# Mutating a nanobody against a Fis family regulator

The target was a two-component, sigma54-specific transcriptional regulator of the Fis family, from Alphaproteobacteria, possibly represented here by a single domain. Its binding site combined helical surfaces with loops, including stretches near both ends of the chain.

Target sequence: MLPIAQTGFMTVSLGKVLVVEDDMSVSRALARAVRSLGFDVATFGTGEELLRSPVSAGSAALLLDLHLPGLSGAELISVLRQHFPDLRIIVMTGRDIGGARDACLAAGAELYVTKPISRADLELALGAGTAAPERM

Starting nanobody: EVQLVESGGGLVQPGRSLTLSCAASGSFYTNGYSGWYRQAPGKQRELVAAINFRRTGYADSVKGRFTISRDNAKNSIYLQMNSLRPEDTALYYCARIEFFISDELYWGQGTQVTVSS

Every structure and binding effect we will see is a computed estimate that experiments would have to confirm. Residues are numbered sequentially along each chain, without an antibody numbering scheme. Each round compared a variant with the baseline, the best design up to that point.

## Round 1: Arg55Phe

Let's begin in CDR2, where binder Arg55 lay against target Leu14 and Phe39 and hydrogen-bonded to the Leu14 backbone. With Arg55Phe, the predicted verdict for binding was improvement.

The pose shifted and the hydrogen bond disappeared, but the ring kept both neighbours and added target Gly127, Thr130 and Ala131. An aromatic group probably suited this largely nonpolar patch better than a charged one. Phe55 joined the baseline.

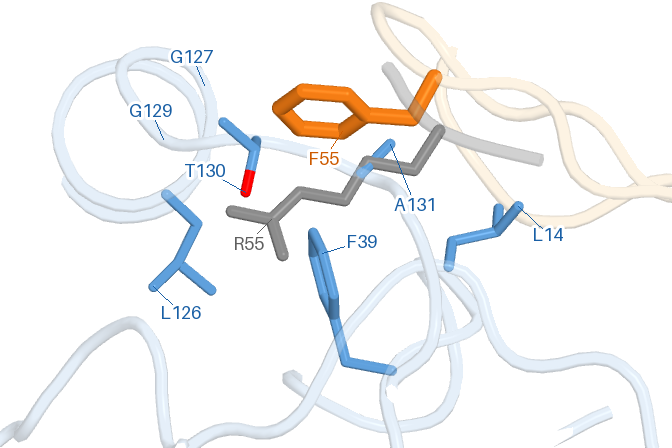
Arg55Phe near target Leu14, Phe39 and Ala131, with the old side chain gray, the new one orange and target residues blue. The close-ups each come from a single predicted structure, whose polar contacts are dashed; the text goes by what most predictions agree on, which may be fewer bonds.

## Round 2: Ile101Arg

In CDR3, binder Ile101 only grazed target Ala29, Arg32 and Ala33. Variant Ile101Arg behaved as a severely compromised binder in the prediction.

Arginine found no lasting partner, the nanobody moved, and its Phe100 lost target Ala33, Arg119 and Leu122. Dislodging that neighbouring ring may explain the damage. The baseline stood.

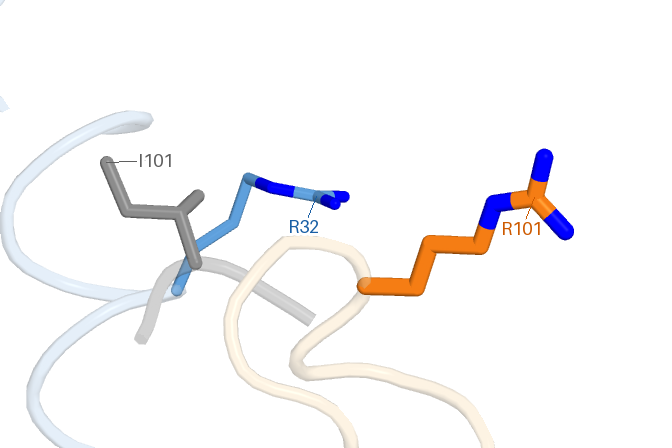
Ile101Arg near target Arg32, with the old binder laid onto the new pose.

## Round 3: Tyr33Phe

Binder Tyr33, in CDR1, touched target Gly38 and shared a backbone hydrogen bond with Ser36. The Tyr33Phe variant was predicted to bind more strongly.

Phenylalanine preserved both contacts and also met target Ile4. A backbone bond needs no side-chain hydroxyl, and removing that polar group plausibly made the ring a better neighbour for isoleucine. Phe33 was carried forward.

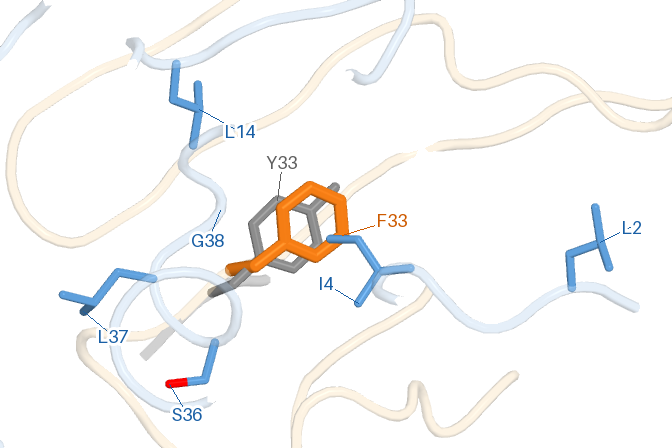
Tyr33Phe among target Ile4, Ser36 and Gly38.

## Round 4: Tyr29Ser and Thr30Asn

Binder Tyr29 rested on target Ser36, Leu37 and Arg119 and hydrogen-bonded to Glu123, while binder Thr30 had no regular partner. With Tyr29Ser and Thr30Asn, the computed verdict was impairment.

Neither new residue held on to the target, and binder Asn31 lost its packing against Glu123. Losing the large tyrosine ring seemed the likely cost, although the mutations were not separated. Neither was kept.

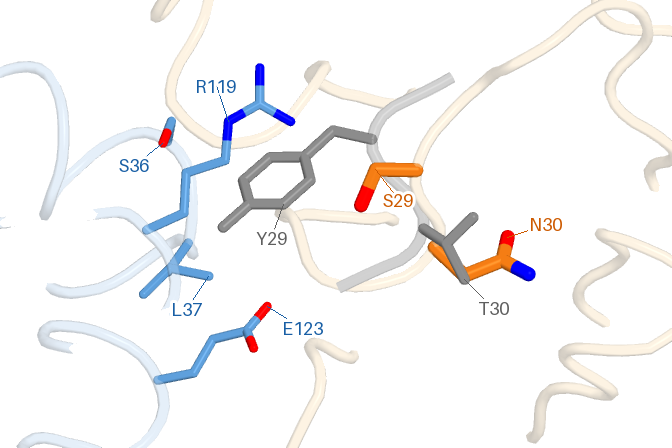
Tyr29Ser and Thr30Asn with target Ser36, Leu37, Arg119 and Glu123.

## Round 5: Tyr29His and Glu104Val

Tyr29His changed that same tyrosine, and Glu104Val changed a CDR3 residue with no consistent target contact. The pair behaved as a badly compromised binder in the model.

No reliable arrangement of the complex emerged, so there were no contacts to interpret. The shorter histidine might not span tyrosine's partners, but Val104 could also have been responsible. Both were dropped.

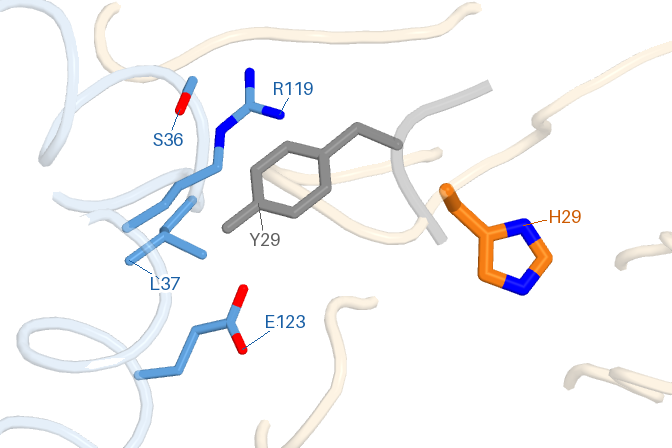
Tyr29His laid onto the earlier design's pose, near target Leu37, Arg119 and Glu123.

## Round 6: Ile101Arg

In the baseline containing Phe33, binder Ile101 had no persistent contact with the target. Here the Ile101Arg variant was expected to bind about as strongly as the baseline.

Arginine made no lasting contact either. Binder Phe53 gained target Phe39, while binder Asp103 lost a salt bridge to target Arg35. Compare this with round 2: the mutation's effect apparently depended on the surrounding design. Ile101 stayed.

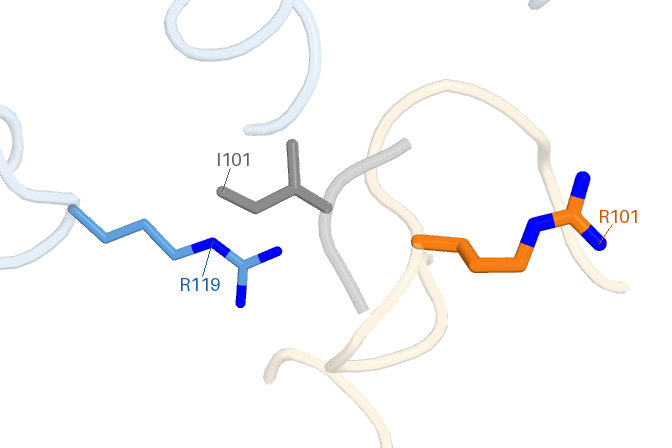
Ile101Arg with target Arg119.

## Round 7: Thr56Val

Binder Thr56, in CDR2, brushed target Leu14 and Arg135. With Thr56Val, the predicted verdict was essentially no change.

Valine skimmed target Leu14 and Glu134, and binder Ile101 gained a backbone hydrogen bond to target Arg32. Exchanging similarly shaped side chains probably mattered little with contact so light. The baseline kept threonine.

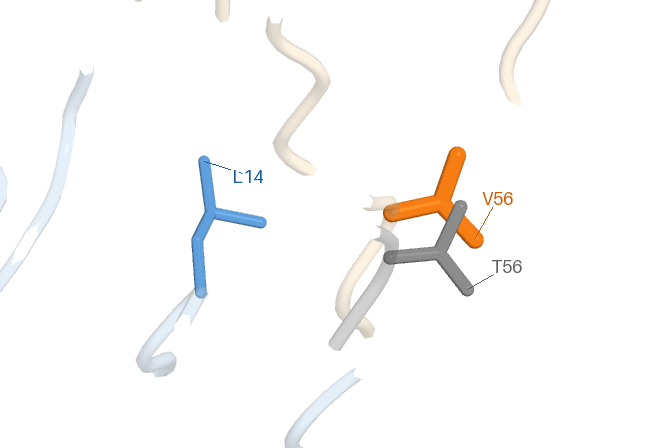
Thr56Val beside target Leu14.

## Round 8: Ala50Ile

Binder Ala50, also in CDR2, sat against target Leu14. Variant Ala50Ile was modelled as a much poorer binder.

Isoleucine touched target Val12, Ser13 and Leu14, while the salt bridge from binder Asp103 to target Arg35 vanished. Notice that wider contact did not help: the branched side chain probably crowded a space suited to a methyl group. Alanine remained.

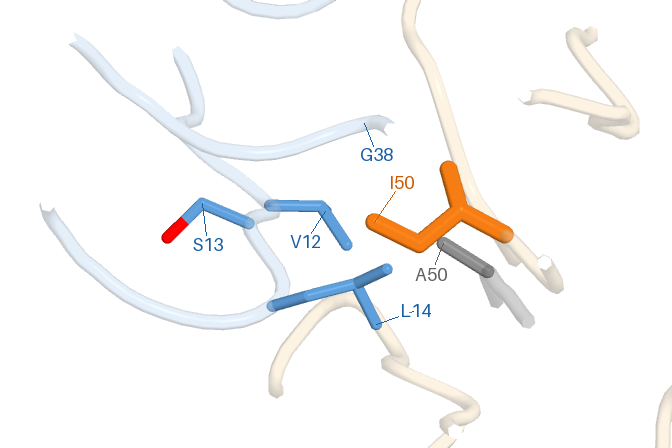
Ala50Ile with target Val12, Ser13 and Leu14.

## Round 9: Phe55Ile and Ile97Gln

Binder Phe55 contacted target Leu14, Phe39 and Ala131, and binder Ile97, in CDR3, leaned on target Ser36. The variant with Phe55Ile and Ile97Gln was predicted to bind far less strongly.

It could not be placed on the target with confidence. One mutation removed a flat ring and the other made a nonpolar position polar, so either could have hurt. Neither was retained.

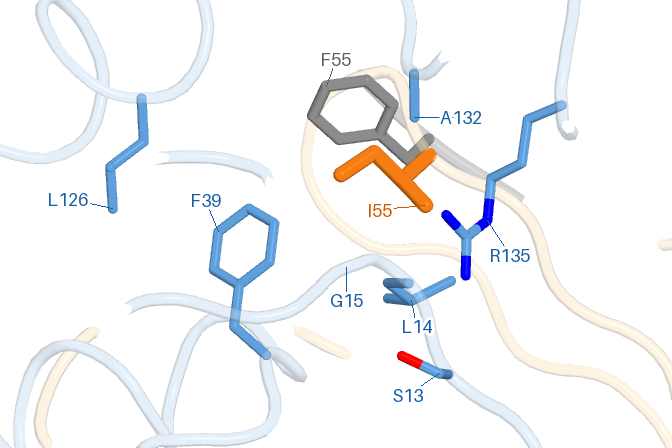
Phe55Ile laid onto the earlier design's pose, near target Leu14 and Phe39.

## Round 10: Phe99Gly and Ile101Arg

Neither Phe99 nor Ile101 of the binder's CDR3 engaged the target steadily. With Phe99Gly and Ile101Arg together, the computed verdict was improvement.

Arg101 now rested on target Ala33 and made a backbone hydrogen bond to Ser36, which Gly99 lightly touched, although binder Asp103 lost its salt bridge. Arginine alone had been neutral on this baseline, so glycine apparently mattered, by itself or in partnership, perhaps by letting the loop bend differently. Both mutations entered the baseline.

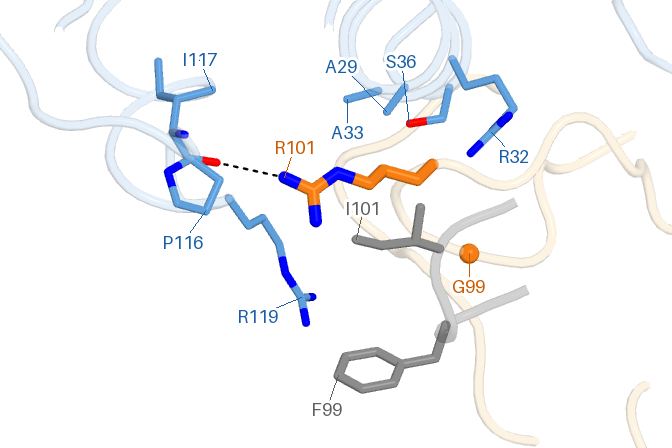
Phe99Gly and Ile101Arg near target Arg32, Ala33 and Ser36.

## Round 11: Asn52Gln and Phe100Val

Binder Asn52 touched target Leu14 and hydrogen-bonded to the Leu37 backbone, while binder Phe100 covered target Ala33, Arg119 and Leu122. The variant with Asn52Gln and Phe100Val behaved as a heavily compromised binder in the prediction.

Its position on the target was uncertain. Glutamine may have been too long for the hydrogen bond, or valine too small to replace the ring. The pair was discarded.

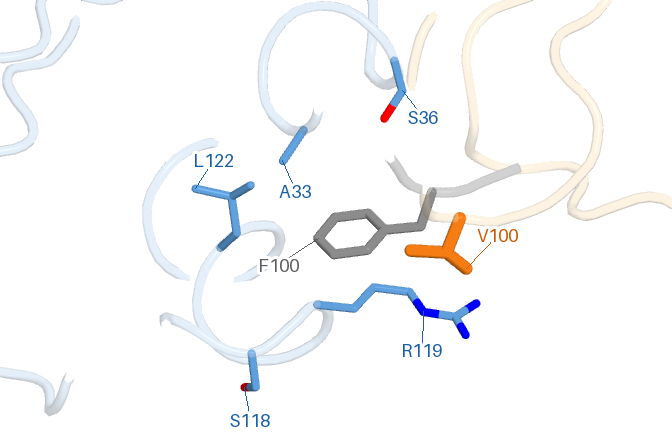
Phe100Val laid onto the earlier design's pose, near target Ala33, Arg119 and Leu122.

## Round 12: Phe53Asp and Arg101Trp

Binder Phe53 nestled among target Leu37, Phe39, Glu123 and Gly127, and binder Arg101 engaged target Ala33 and Ser36. The variant with Phe53Asp and Arg101Trp was expected to bind much less strongly.

In a shifted pose, Asp53 had no stable contact, Trp101 lay on target Ala29 and Ala33, and binder Arg54 lost its hydrogen bonds to the target backbone. A carboxylate probably fitted poorly among nonpolar residues and a glutamate, though tryptophan may have shared the blame. The baseline held.

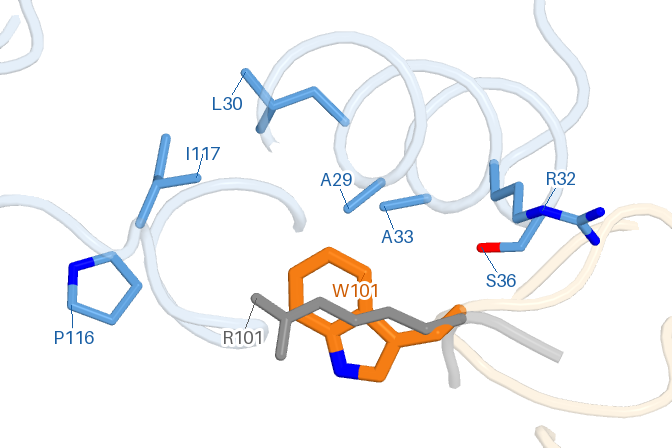
Arg101Trp near target Ala29, Ala33 and Ser36.

## Round 13: Gly57Phe

Binder Gly57, in CDR2, made glancing contact with target Val12, Ser13 and Leu14. With Gly57Phe, the predicted verdict was severe impairment.

The ring reached Val12, but the pose changed, and binder Phe33, Ile97 and Leu105 all lost target Ile4. Added bulk seemed to lever the nanobody away from other contacts. Glycine stayed.

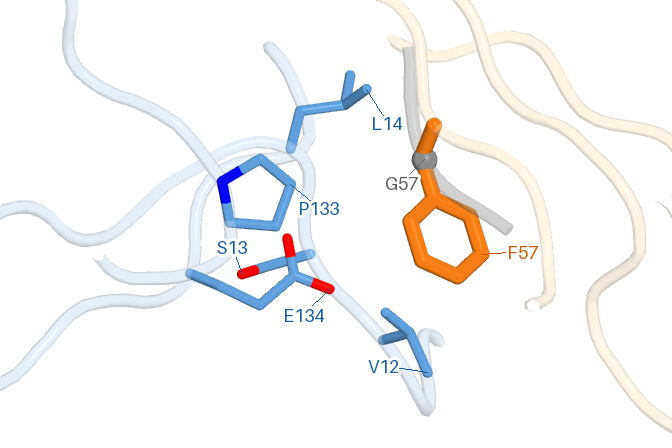
Gly57Phe beside target Val12, Ser13 and Leu14.

## Round 14: Ser102Gly

Binder Ser102, in CDR3, only just reached target Arg32 and Ser36. Variant Ser102Gly was modelled as a greatly compromised binder.

No dependable pose was found, and serine's faint contacts did not explain so large an effect. Perhaps glycine left the loop too flexible. The mutation was not kept.

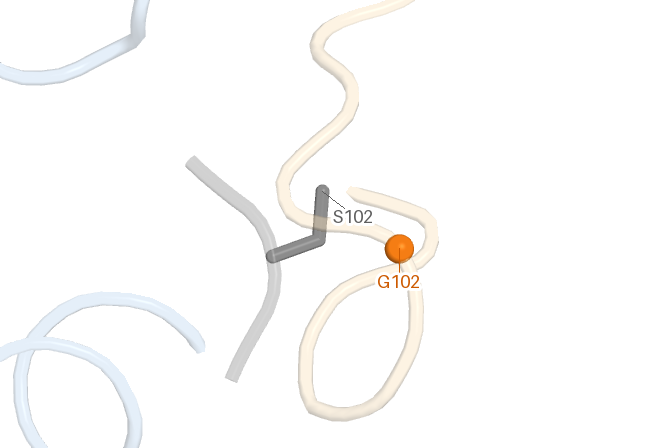
Ser102Gly laid onto the earlier design's pose, with no target residue close enough to be drawn.

## Round 15: Gly57Met and Ser102Asn

Gly57Met and Ser102Asn changed both of those lightly touching binder positions, the first beside target Val12 to Leu14 and the second beside Arg32 and Ser36. The variant was predicted to bind far less strongly.

Met57 pressed on target Ser13, Leu14 and Arg135, while Asn102 remained marginal. The nanobody shifted, its Phe33 and Ile97 lost target Ile4, and its Phe55 lost Leu14. The resemblance to round 13 suggested crowding at position 57, without clearing Asn102. Both were set aside.

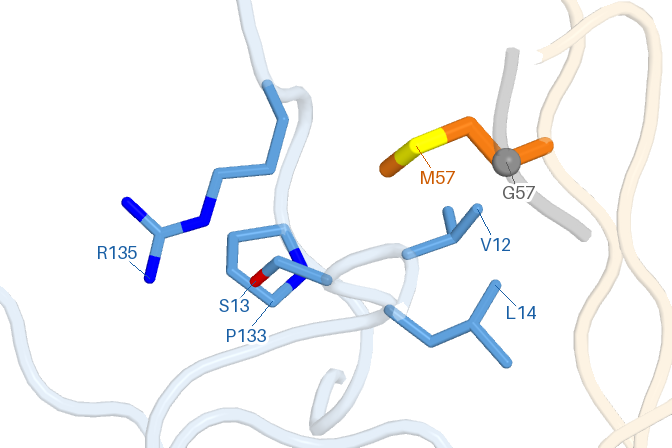
Gly57Met near target Ser13, Leu14 and Arg135.

## Round 16: Ala50Phe

Ala50Phe put a ring where the binder's alanine met target Leu14. The computed verdict was a large impairment.

The complex had no trustworthy pose. As with isoleucine, a shortage of room was the plausible cause, and the baseline kept alanine.

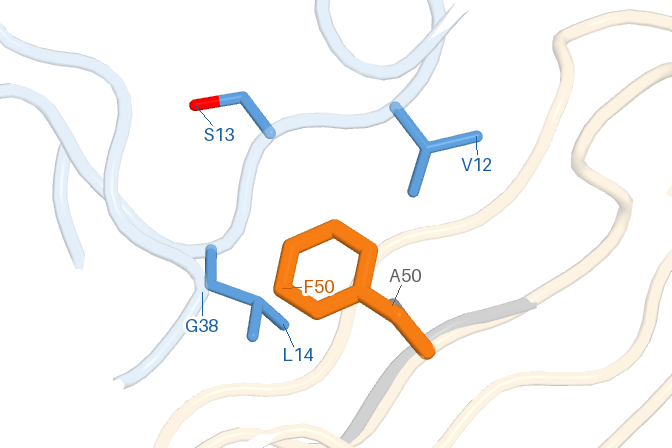
Ala50Phe laid onto the earlier design's pose, near target Val12, Ser13 and Leu14.

## Round 17: Phe55Gly

Phe55Gly removed the binder ring that lay on target Leu14, Phe39 and Ala131. The variant behaved as a compromised binder in the model.

Glycine scarcely reached Leu14, and binder Arg54 lost its hydrogen bonds to target Gly127 and Gly129. Together with round 1, this suggested that the ring filled the nonpolar patch and perhaps steadied its neighbour. Phe55 was retained.

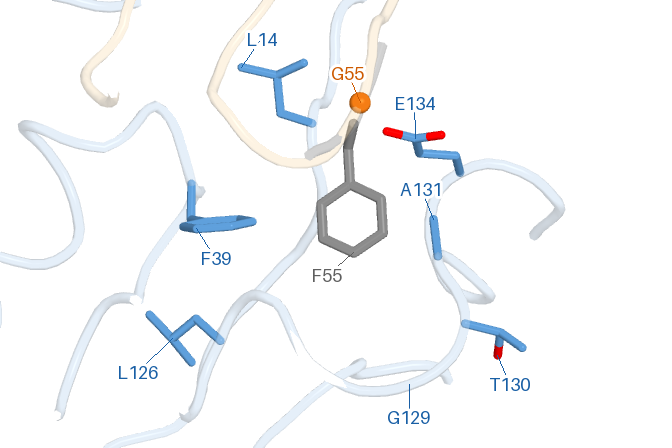
Phe55Gly with target Leu14, Phe39 and Ala131.

## Round 18: Ala50Glu

Ala50Glu introduced an acidic side chain at the binder position facing target Leu14. The variant was expected to bind much less strongly.

It gave no convincing placement. Charge beside a leucine may have been costly, but greater size was what all three replacements of Ala50 shared. The baseline was unchanged.

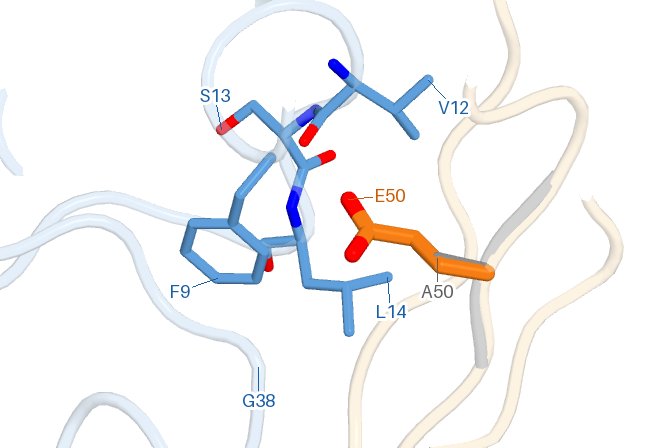
Ala50Glu laid onto the earlier design's pose, near target Val12, Leu14 and Gly38.

## The resulting design

The best design of the series was the baseline from round 10, carrying Tyr33Phe, Arg55Phe, Phe99Gly and Ile101Arg. It was predicted to bind far better than the starting nanobody, with a confidently modelled interface.

Final sequence: EVQLVESGGGLVQPGRSLTLSCAASGSFYTNGFSGWYRQAPGKQRELVAAINFRFTGYADSVKGRFTISRDNAKNSIYLQMNSLRPEDTALYYCARIEGFRSDELYWGQGTQVTVSS

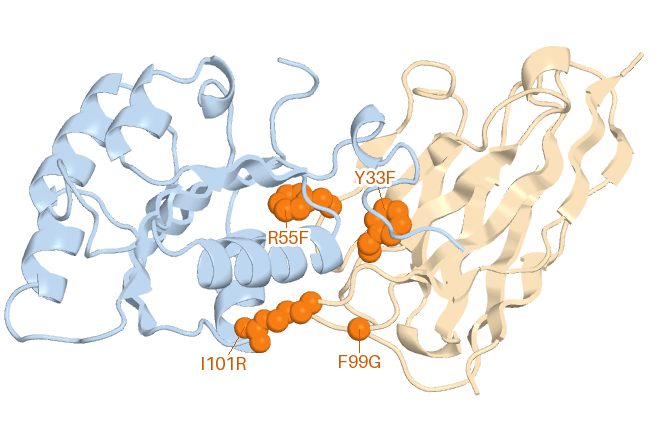
The whole final complex, with the target pale blue, the binder pale orange and side chains that differ from the start as orange spheres.

## What this target wants from a binder

So what should we take away? The predictions favored aromatic rings on the target's nonpolar patches. The clearest cases were binder Phe55, on target Leu14, Phe39 and Ala131, and binder Phe33, on target Ile4 and Gly38. They also favored keeping binder Tyr29, Phe53 and Phe100 against the helices, along with Asn52 and Ile97, though these were changed only in double mutants.

In CDR3, the predictions favored Gly99 with Arg101, beside target Ala33 and Ser36, and serine at 102. Hydrogen bonds completed the modelled interface: binder Tyr29 and Asn31 reached target Glu123, binder Tyr37 reached target Thr7, and binder Phe33, Asn52, Arg54 and Asp103 all bonded to the target's backbone.

Finally, the predictions favored avoiding bulk opposite the target's Val12 to Leu14 loop. Every variant that enlarged binder position 50 or 57 fared far worse, so the favored design kept alanine and glycine there and placed its large rings where the target appeared to have room.